# Designing a helical minibinder against a Flavobacteriaceae lipocalin-like protein

The target is a lipocalin-like domain-containing protein from Flavobacteriaceae, or possibly one domain of it. Its site spans strands and loops, with hydrophobic side chains bordered by aspartates.

Target sequence: MKKILILFLSLSLFTACSDDDDASVEGNIVGTWLLVEANNVPGFTVNECTGRSTITFNADNTASSTFYTMVEDNCVSDTDSGTWSSSSSSQYTIKIPGFDDPVTGTVVFNNENKFTFTPNMLPGSSLTFERN

Starting binder, 85 residues: DLLEEFQRLLARFRRKMNRFEHRARRLIRQIRRLERAGDGGDEERYRRLKDELARLIVKIARYIFFFNMPDAGYILELAAEAAAQ

Computed backbone of the complex, before any changes:
């Protein structure tokens, strides 16, 4: 293969792995979303229990989240209500009452039914959600 | 000042965890009093207290994993910078 062709293929792969404007522009976060993946979240994994967890974003900028985890032998949940806002097509802030600070980060939509959230303060960590 | 910022973040985290601990200790004491009273006397109240403790545990877990991430990230960055010195 000539160097030019290899360079084009490499560039395409790199752009597919970077922040893609097309992926970040075409999503609607309103709805209910199921937690399906967590990357580099210390001490946390998605399994049969925690994978039942959801977050709901409402059009009036209210939000709610039901989180599941094992307590002894039982899959137990707790629901919190809060708010959300967006400062751009990819920058979102979620605030749940009873926590110290809102969480701001980047939302990247893989498609209309799947997004990944990366907190600004922890760019090596992410949560992936699918529309329920 | 970097040291002062670190101390403020750590103090805030400790205060939140102390409030959680205080709630948990109150629930555990009430549960233990019902258990010592024999067959639980008030079965419905015992069940409600156990459920409340379980939900509090879930709330604490969520705080640790997800909503403490901004503070944890900054604290980890400070620690990594100090270790490089």
């Amino acid at each position: 293969m000539k160097k030019i062709l290899i360079l084009f293929l490499s560039l395409s792969l790199f752009t597919a792995c970077s922040d893609d404007d097309d992926a970040s522009v075409e999503g609607n976060i309103v709805g209910t979303w199921l937690l399906v993946e967590a990357n580099n979240v210390p001490g946390f994994t998605v399994n049969e229990c925690t994978g039942r967890s959801t977050i709901t974003f409402n059009a009036d900028n209210t939000a709610s989240s039901t989180f599941y985890t094992m307590v002894e032998d039982n899959c137990v949940s707790d629901t919190d209500s809060g708010t959300w806002s967006s400062s751009s097509s990819s920058q979102y802030t979620i605030k749940i009452p009873g926590f110290d600070d809102p969480v701001t980060g980047t939302v990247v939509f893989n498609n209309e039914n799947k997004f990944t959230f990366t907190p600004n303060m922890l760019p090596g960590s992410s949560l992936t959600f699918e529309r329920n | 000042d970097l040291l002062e910022e670190f101390q403020r973040l750590l103090a805030r985290f400790r205060r939140k965890m102390n409030r959680f601990e205080h709630r948990a200790r109150r629930l555990i004491r009430q549960i233990r009093r019902l258990e010592r009273a024999g067959d639980g006397g008030d079965e419905e109240r015992y069940r409600r207290l156990k459920d409340e403790l379980a939900r509090l545990i879930v709330k604490i877990a969520r705080y640790i994993f997800f909503f403490n991430m901004p503070d944890a990230g900054y604290i980890l960055e400070l620690a990594a910078e100090a270790a490089a010195q």

Binder helix 2 lays V58 across target F67, T69 and V76 to D78, pairs K59 and R62 with target aspartates, and sets Y63, F65, F66 and F67 against hydrophobic surface. All structures and binding outcomes here are computed, with no measurements behind them.

## Step 1: R62L/Y63L/F65M

The takeaway for R62L/Y63L/F65M: predicted binding deteriorates sharply. Binder R62 normally salt-bridges target D80 and hydrogen-bonds to backbone, which leucine's side chain cannot do. The rings facing target F99 and F44 also go. The variant has no reliable pose, and blame cannot be divided.

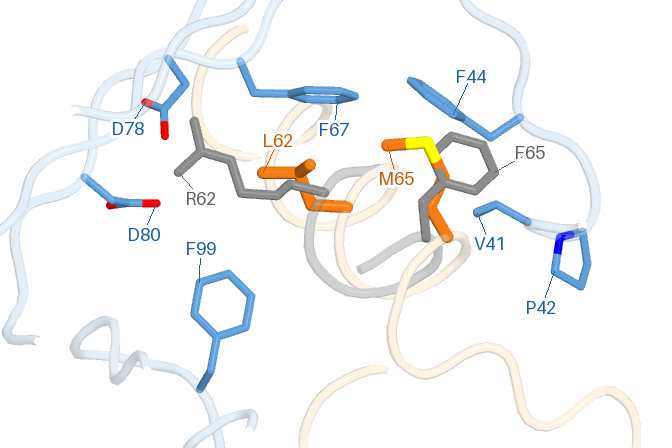
R62L and F65M (old side chains gray, new orange), overlaid on the earlier pose near target F44, F67 and D80 (blue). In every panel, a dashed line is a polar contact in that particular model; the text counts only contacts that most of the models share.

## Step 2: R19E/I57V/A61G

The R19E/I57V/A61G variant is predicted to bind less strongly than the running best. Its placement is uncertain, but the smaller residues may lose packing near target V71 and T69, glycine can destabilize helices, and binder E19 may repel target D100.

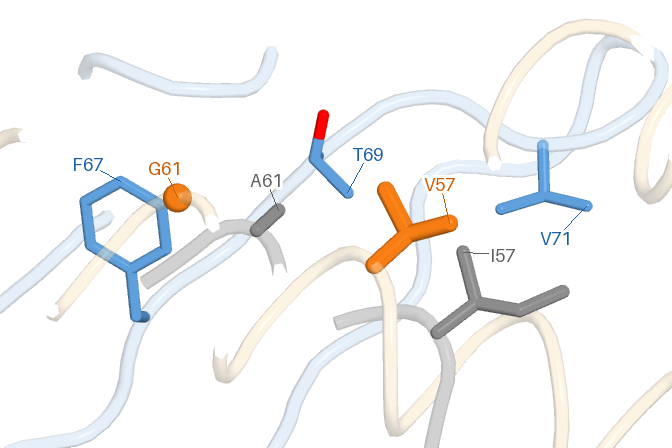
I57V and A61G beside target F67, T69 and V71.

## Step 3: K16R/F67Y

With K16R/F67Y, expected binding is weaker than the running best's. Binder K16 only grazes the target, whereas binder F67 rests against target I96, F99 and V103. A hydroxyl may suit that greasy patch poorly, though no dependable pose confirms this.

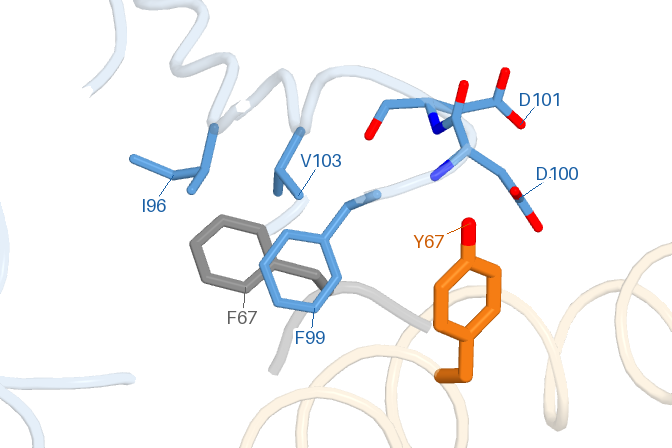
F67Y overlaid on the earlier pose, near target I96, F99 and V103.

## Step 4: R62K/F66Q/F67L

Summary for R62K/F66Q/F67L: a predicted setback. The new contacts are unresolved. Lysine keeps arginine's charge but not its hydrogen-bonding geometry, glutamine puts a polar group where a ring meets target F44, F67 and L127, and leucine offers less surface. Any could contribute.

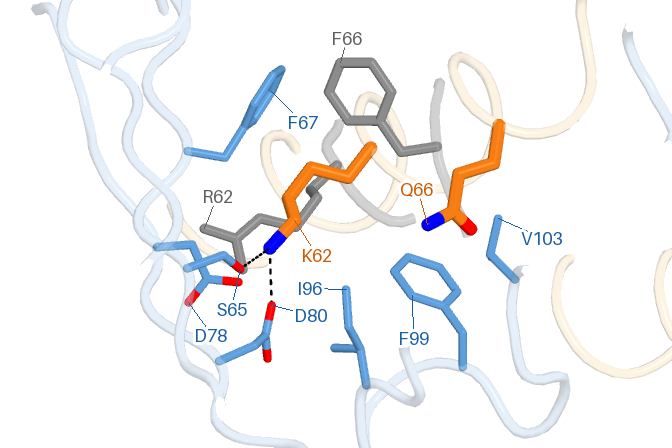
R62K and F66Q with target F67, D78, D80 and F99.

## Step 5: R12K/K16E

The takeaway for R12K/K16E: modelled binding deteriorates. On binder helix 1, R12 salt-bridges target D101 and K16 lies near target D100. The variant cannot be placed reliably, but an added negative charge plausibly repels this acidic loop.

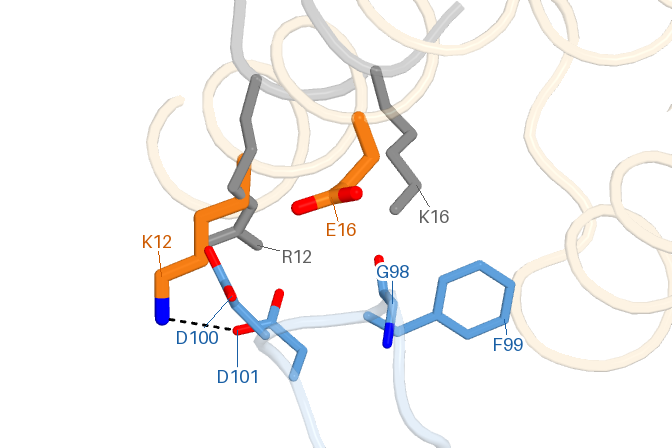
R12K and K16E beside target D100 and D101.

## Step 6: Y63F/F66R/G73N

The Y63F/F66R/G73N variant is predicted to bind far less strongly than the running best, still the starting design. No clear pose emerges. Burying arginine in place of binder F66 may be costly, and asparagine could crowd target M121 and L122.

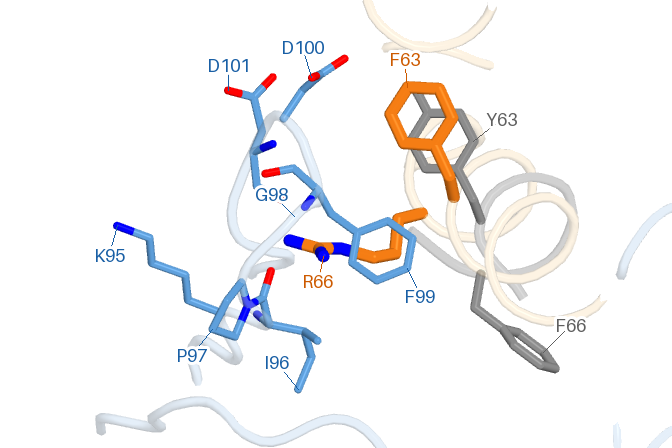
Y63F and F66R overlaid on the earlier pose, near target I96 and F99.

## Step 7: R55I/F66W

With R55I/F66W, expected binding is stronger, and both changes carry forward. Binder I55 rests against target D78, which arginine only brushes. Binder position 66 switches from target F44, F67 and L127 to F99 and V103. Binder R62 gains a salt bridge to target D78, while binder K59 loses its bridge to D80. Better hydrophobic packing may explain the gain, but neither change is isolated.

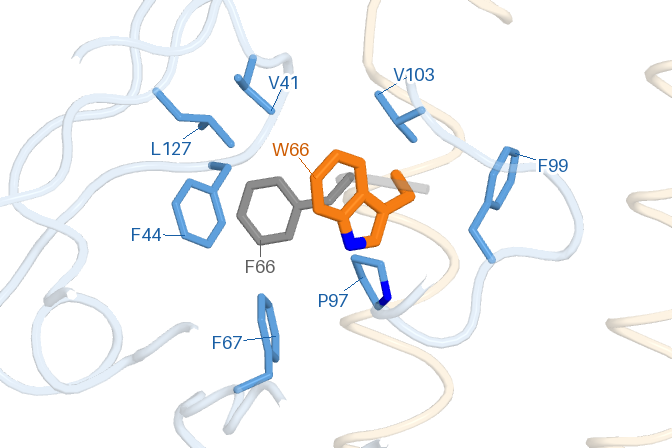
F66W among target F44, F67, F99, V103 and L127.

## Step 8: I55Y/M69Q/Y74A

Summary for I55Y/M69Q/Y74A: a large predicted setback, with no trustworthy pose. Binder M69 covers target V41, P119 and L127, and binder Y74 covers M121 and L122. Glutamine and alanine probably weaken that nonpolar cover, while tyrosine may crowd target D78.

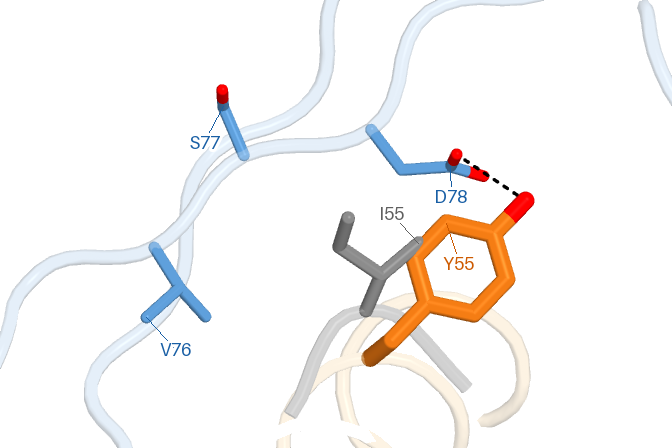
I55Y beside target V76, S77 and D78.

## Step 9: K16R/A61D

The takeaway for K16R/A61D: predicted binding holds about steady, so neither change is kept. Both positions start with marginal contact. Binder R16 now bonds to target G98's backbone and salt-bridges D100, and binder D61 hydrogen-bonds to target T69. The cost of shedding water may offset these bonds.

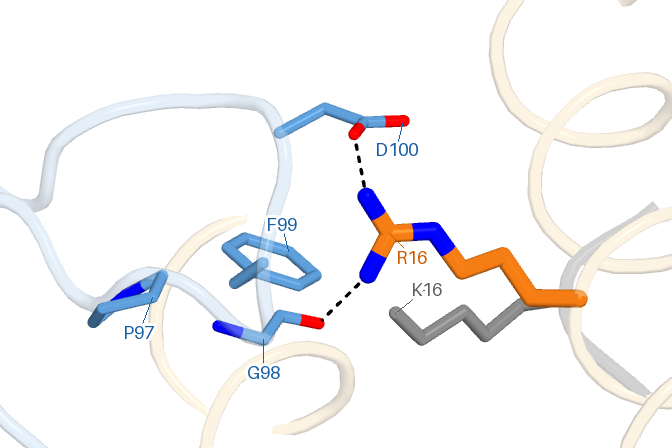
K16R beside target G98, F99 and D100.

## Step 10: I55T/W66K

The I55T/W66K variant is predicted to bind much less strongly than the running best. Its pose is uncertain. Lysine seems a poor substitute for a ring against target F99 and V103, and threonine may give up packing against target D78.

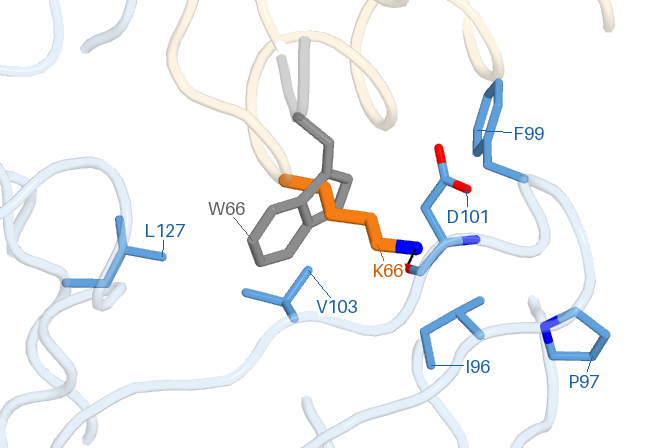
W66K near target I96, F99 and V103.

## Step 11: W66L/M69I/P70A

With W66L/M69I/P70A, expected binding is far stronger, making this the running best. Binder L66 keeps contact with target F99. Binder position 69 trades target V41 and L127 for V103, keeping P119, and position 70 moves from target P119 and M121 to F99. Binder R12 also gains a salt bridge to target D100. Removing proline may let the helix seat compact side chains better, but the credit belongs to the set.

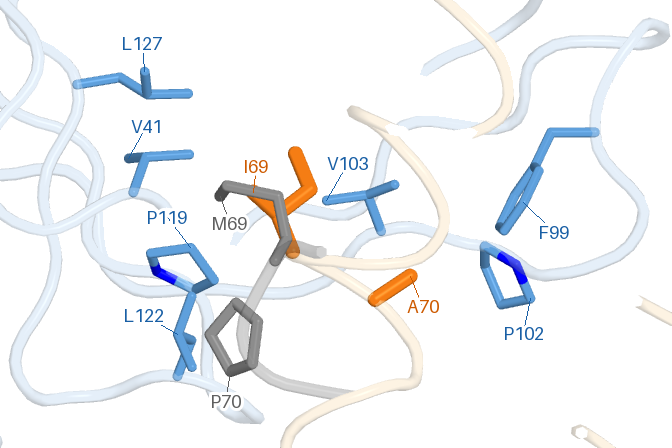
M69I and P70A near target F99, V103 and P119.

## Step 12: R62G/F65W

Summary for R62G/F65W: a major predicted setback. Glycine removes the salt bridges to target D78 and D80, and tryptophan may overfill the space among target V41, F44, F67 and L127. No reliable pose distinguishes these explanations.

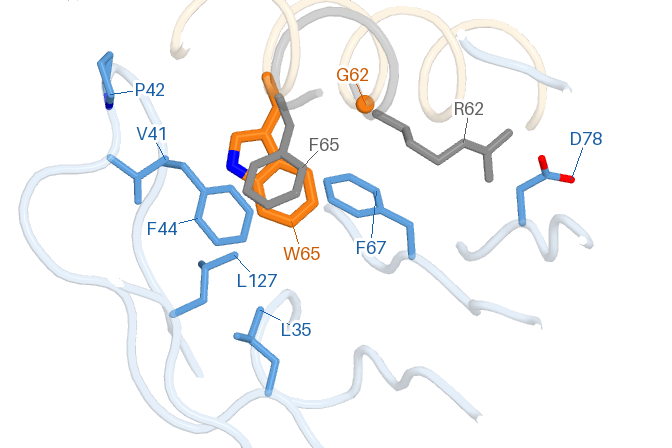
R62G and F65W overlaid on the earlier pose, near target V41, F44, F67 and D78.

## Step 13: L9V/F20W

The takeaway for L9V/F20W: modelled binding deteriorates. Binder L9 skims target D101, while valine there and either residue at position 20 make no lasting target contact. The contacts do not explain this loss.

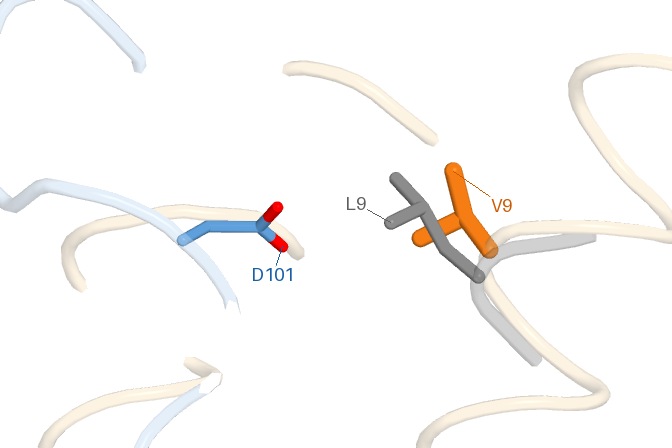
L9V near target D101.

## Step 14: F20W/A61D

The F20W/A61D variant is predicted to bind about as strongly as the running best and is not kept. Binder W20 stays off the target. Binder D61 retains alanine's contact with target T69 and adds a hydrogen bond, again without evident benefit.

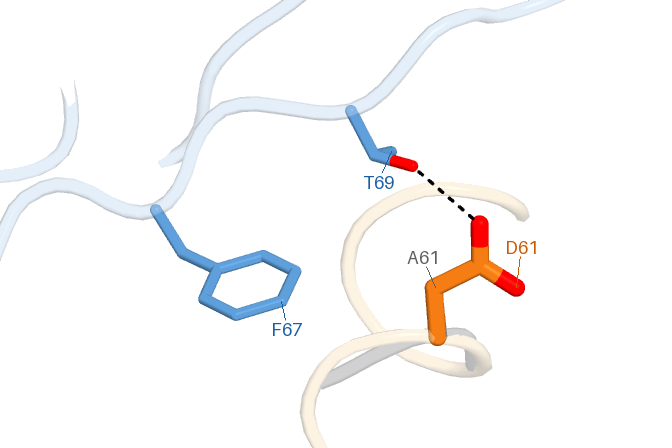
A61D beside target F67 and T69.

## Step 15: F20W/F65M

With F20W/F65M, expected binding is far weaker than the running best's. Methionine still touches target F44 and F67 but loses V41 and L127, and binder R62 loses its salt bridge to target D78. Since F20W appears tolerated in step 14, removing the ring at binder position 65 is the likelier cause.

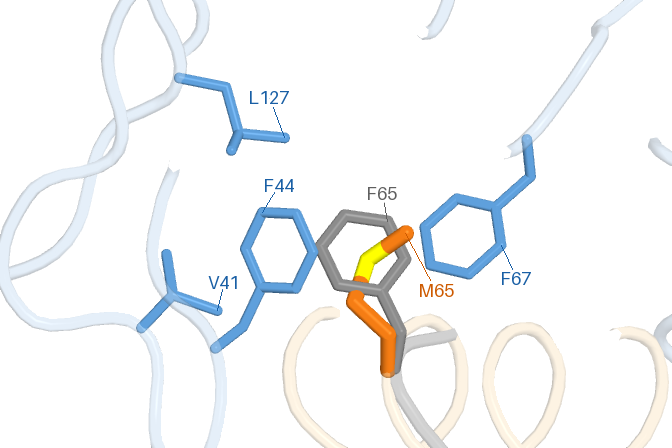
F65M among target V41, F44, F67 and L127.

## Step 16: R62Y/F65M/F67Y

Summary for R62Y/F65M/F67Y: a large predicted setback, with the pose unresolved. The binder loses the charge paired with target D78 and D80, gives up its F65 ring and adds a hydroxyl near target F99. Each may hurt.

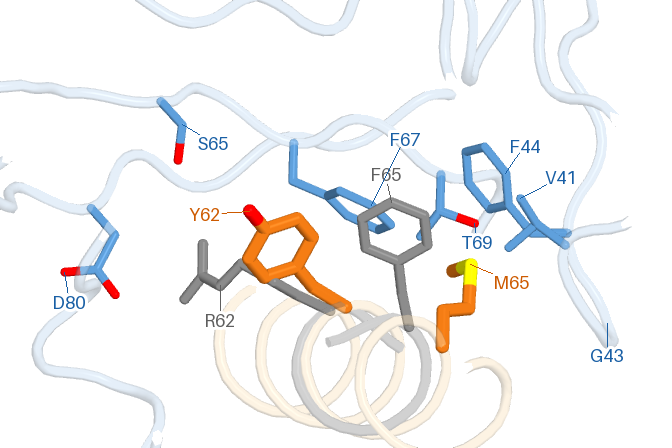
R62Y and F65M overlaid on the earlier pose, near target F44, F67 and D80.

## Step 17: A61F/I69W/Y74V

The takeaway for A61F/I69W/Y74V: predicted binding falls steeply. Placement is unreliable, but the new rings may be too bulky against target T69, V103 and P119, while valine may not reach target M121 as tyrosine does.

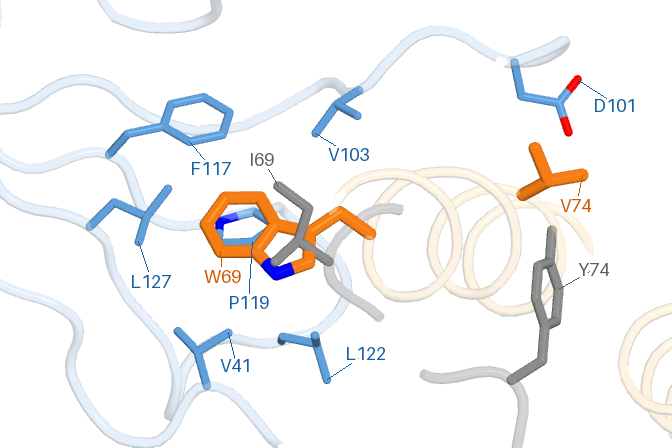
I69W and Y74V near target V103, P119 and L122.

## What this target wants from a binder

The overall best comes from step 11 and carries R55I/F66L/M69I/P70A relative to the start. Its interface is confidently modelled, and its predicted binding is far stronger.

Final binder: DLLEEFQRLLARFRRKMNRFEHRARRLIRQIRRLERAGDGGDEERYRRLKDELAILIVKIARYIFLFNIADAGYILELAAEAAAQ

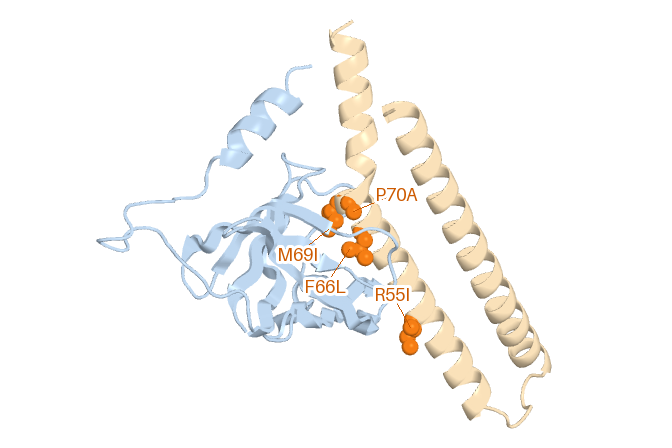
The final complex, target pale blue and binder pale orange, with R55I/F66L/M69I/P70A as orange spheres.

The predictions favor a helix with a hydrophobic face flanked by positive charge. Binder V58 lies across the strands, with I55 alongside, and phenylalanine at 65 fits among target V41, F44, F67 and L127. Compact nonpolar L66, I69 and A70 on the binder cover target F99, V103 and P119. Binder Y63 and F67 add rings against target F99, as Y74 does against target M121. For charge, the favored design pairs binder R62 with target D78 and D80, and binder R12 with target D100 and D101.

The predictions disfavor replacing binder R62 or F65, polar or charged residues at 66, tyrosine at 67, glutamate at 16 and bulky rings at 61 or 69. These warnings are inferred from combined changes. Extra polar bonds from binder positions 16 and 61 bring no clear predicted gain.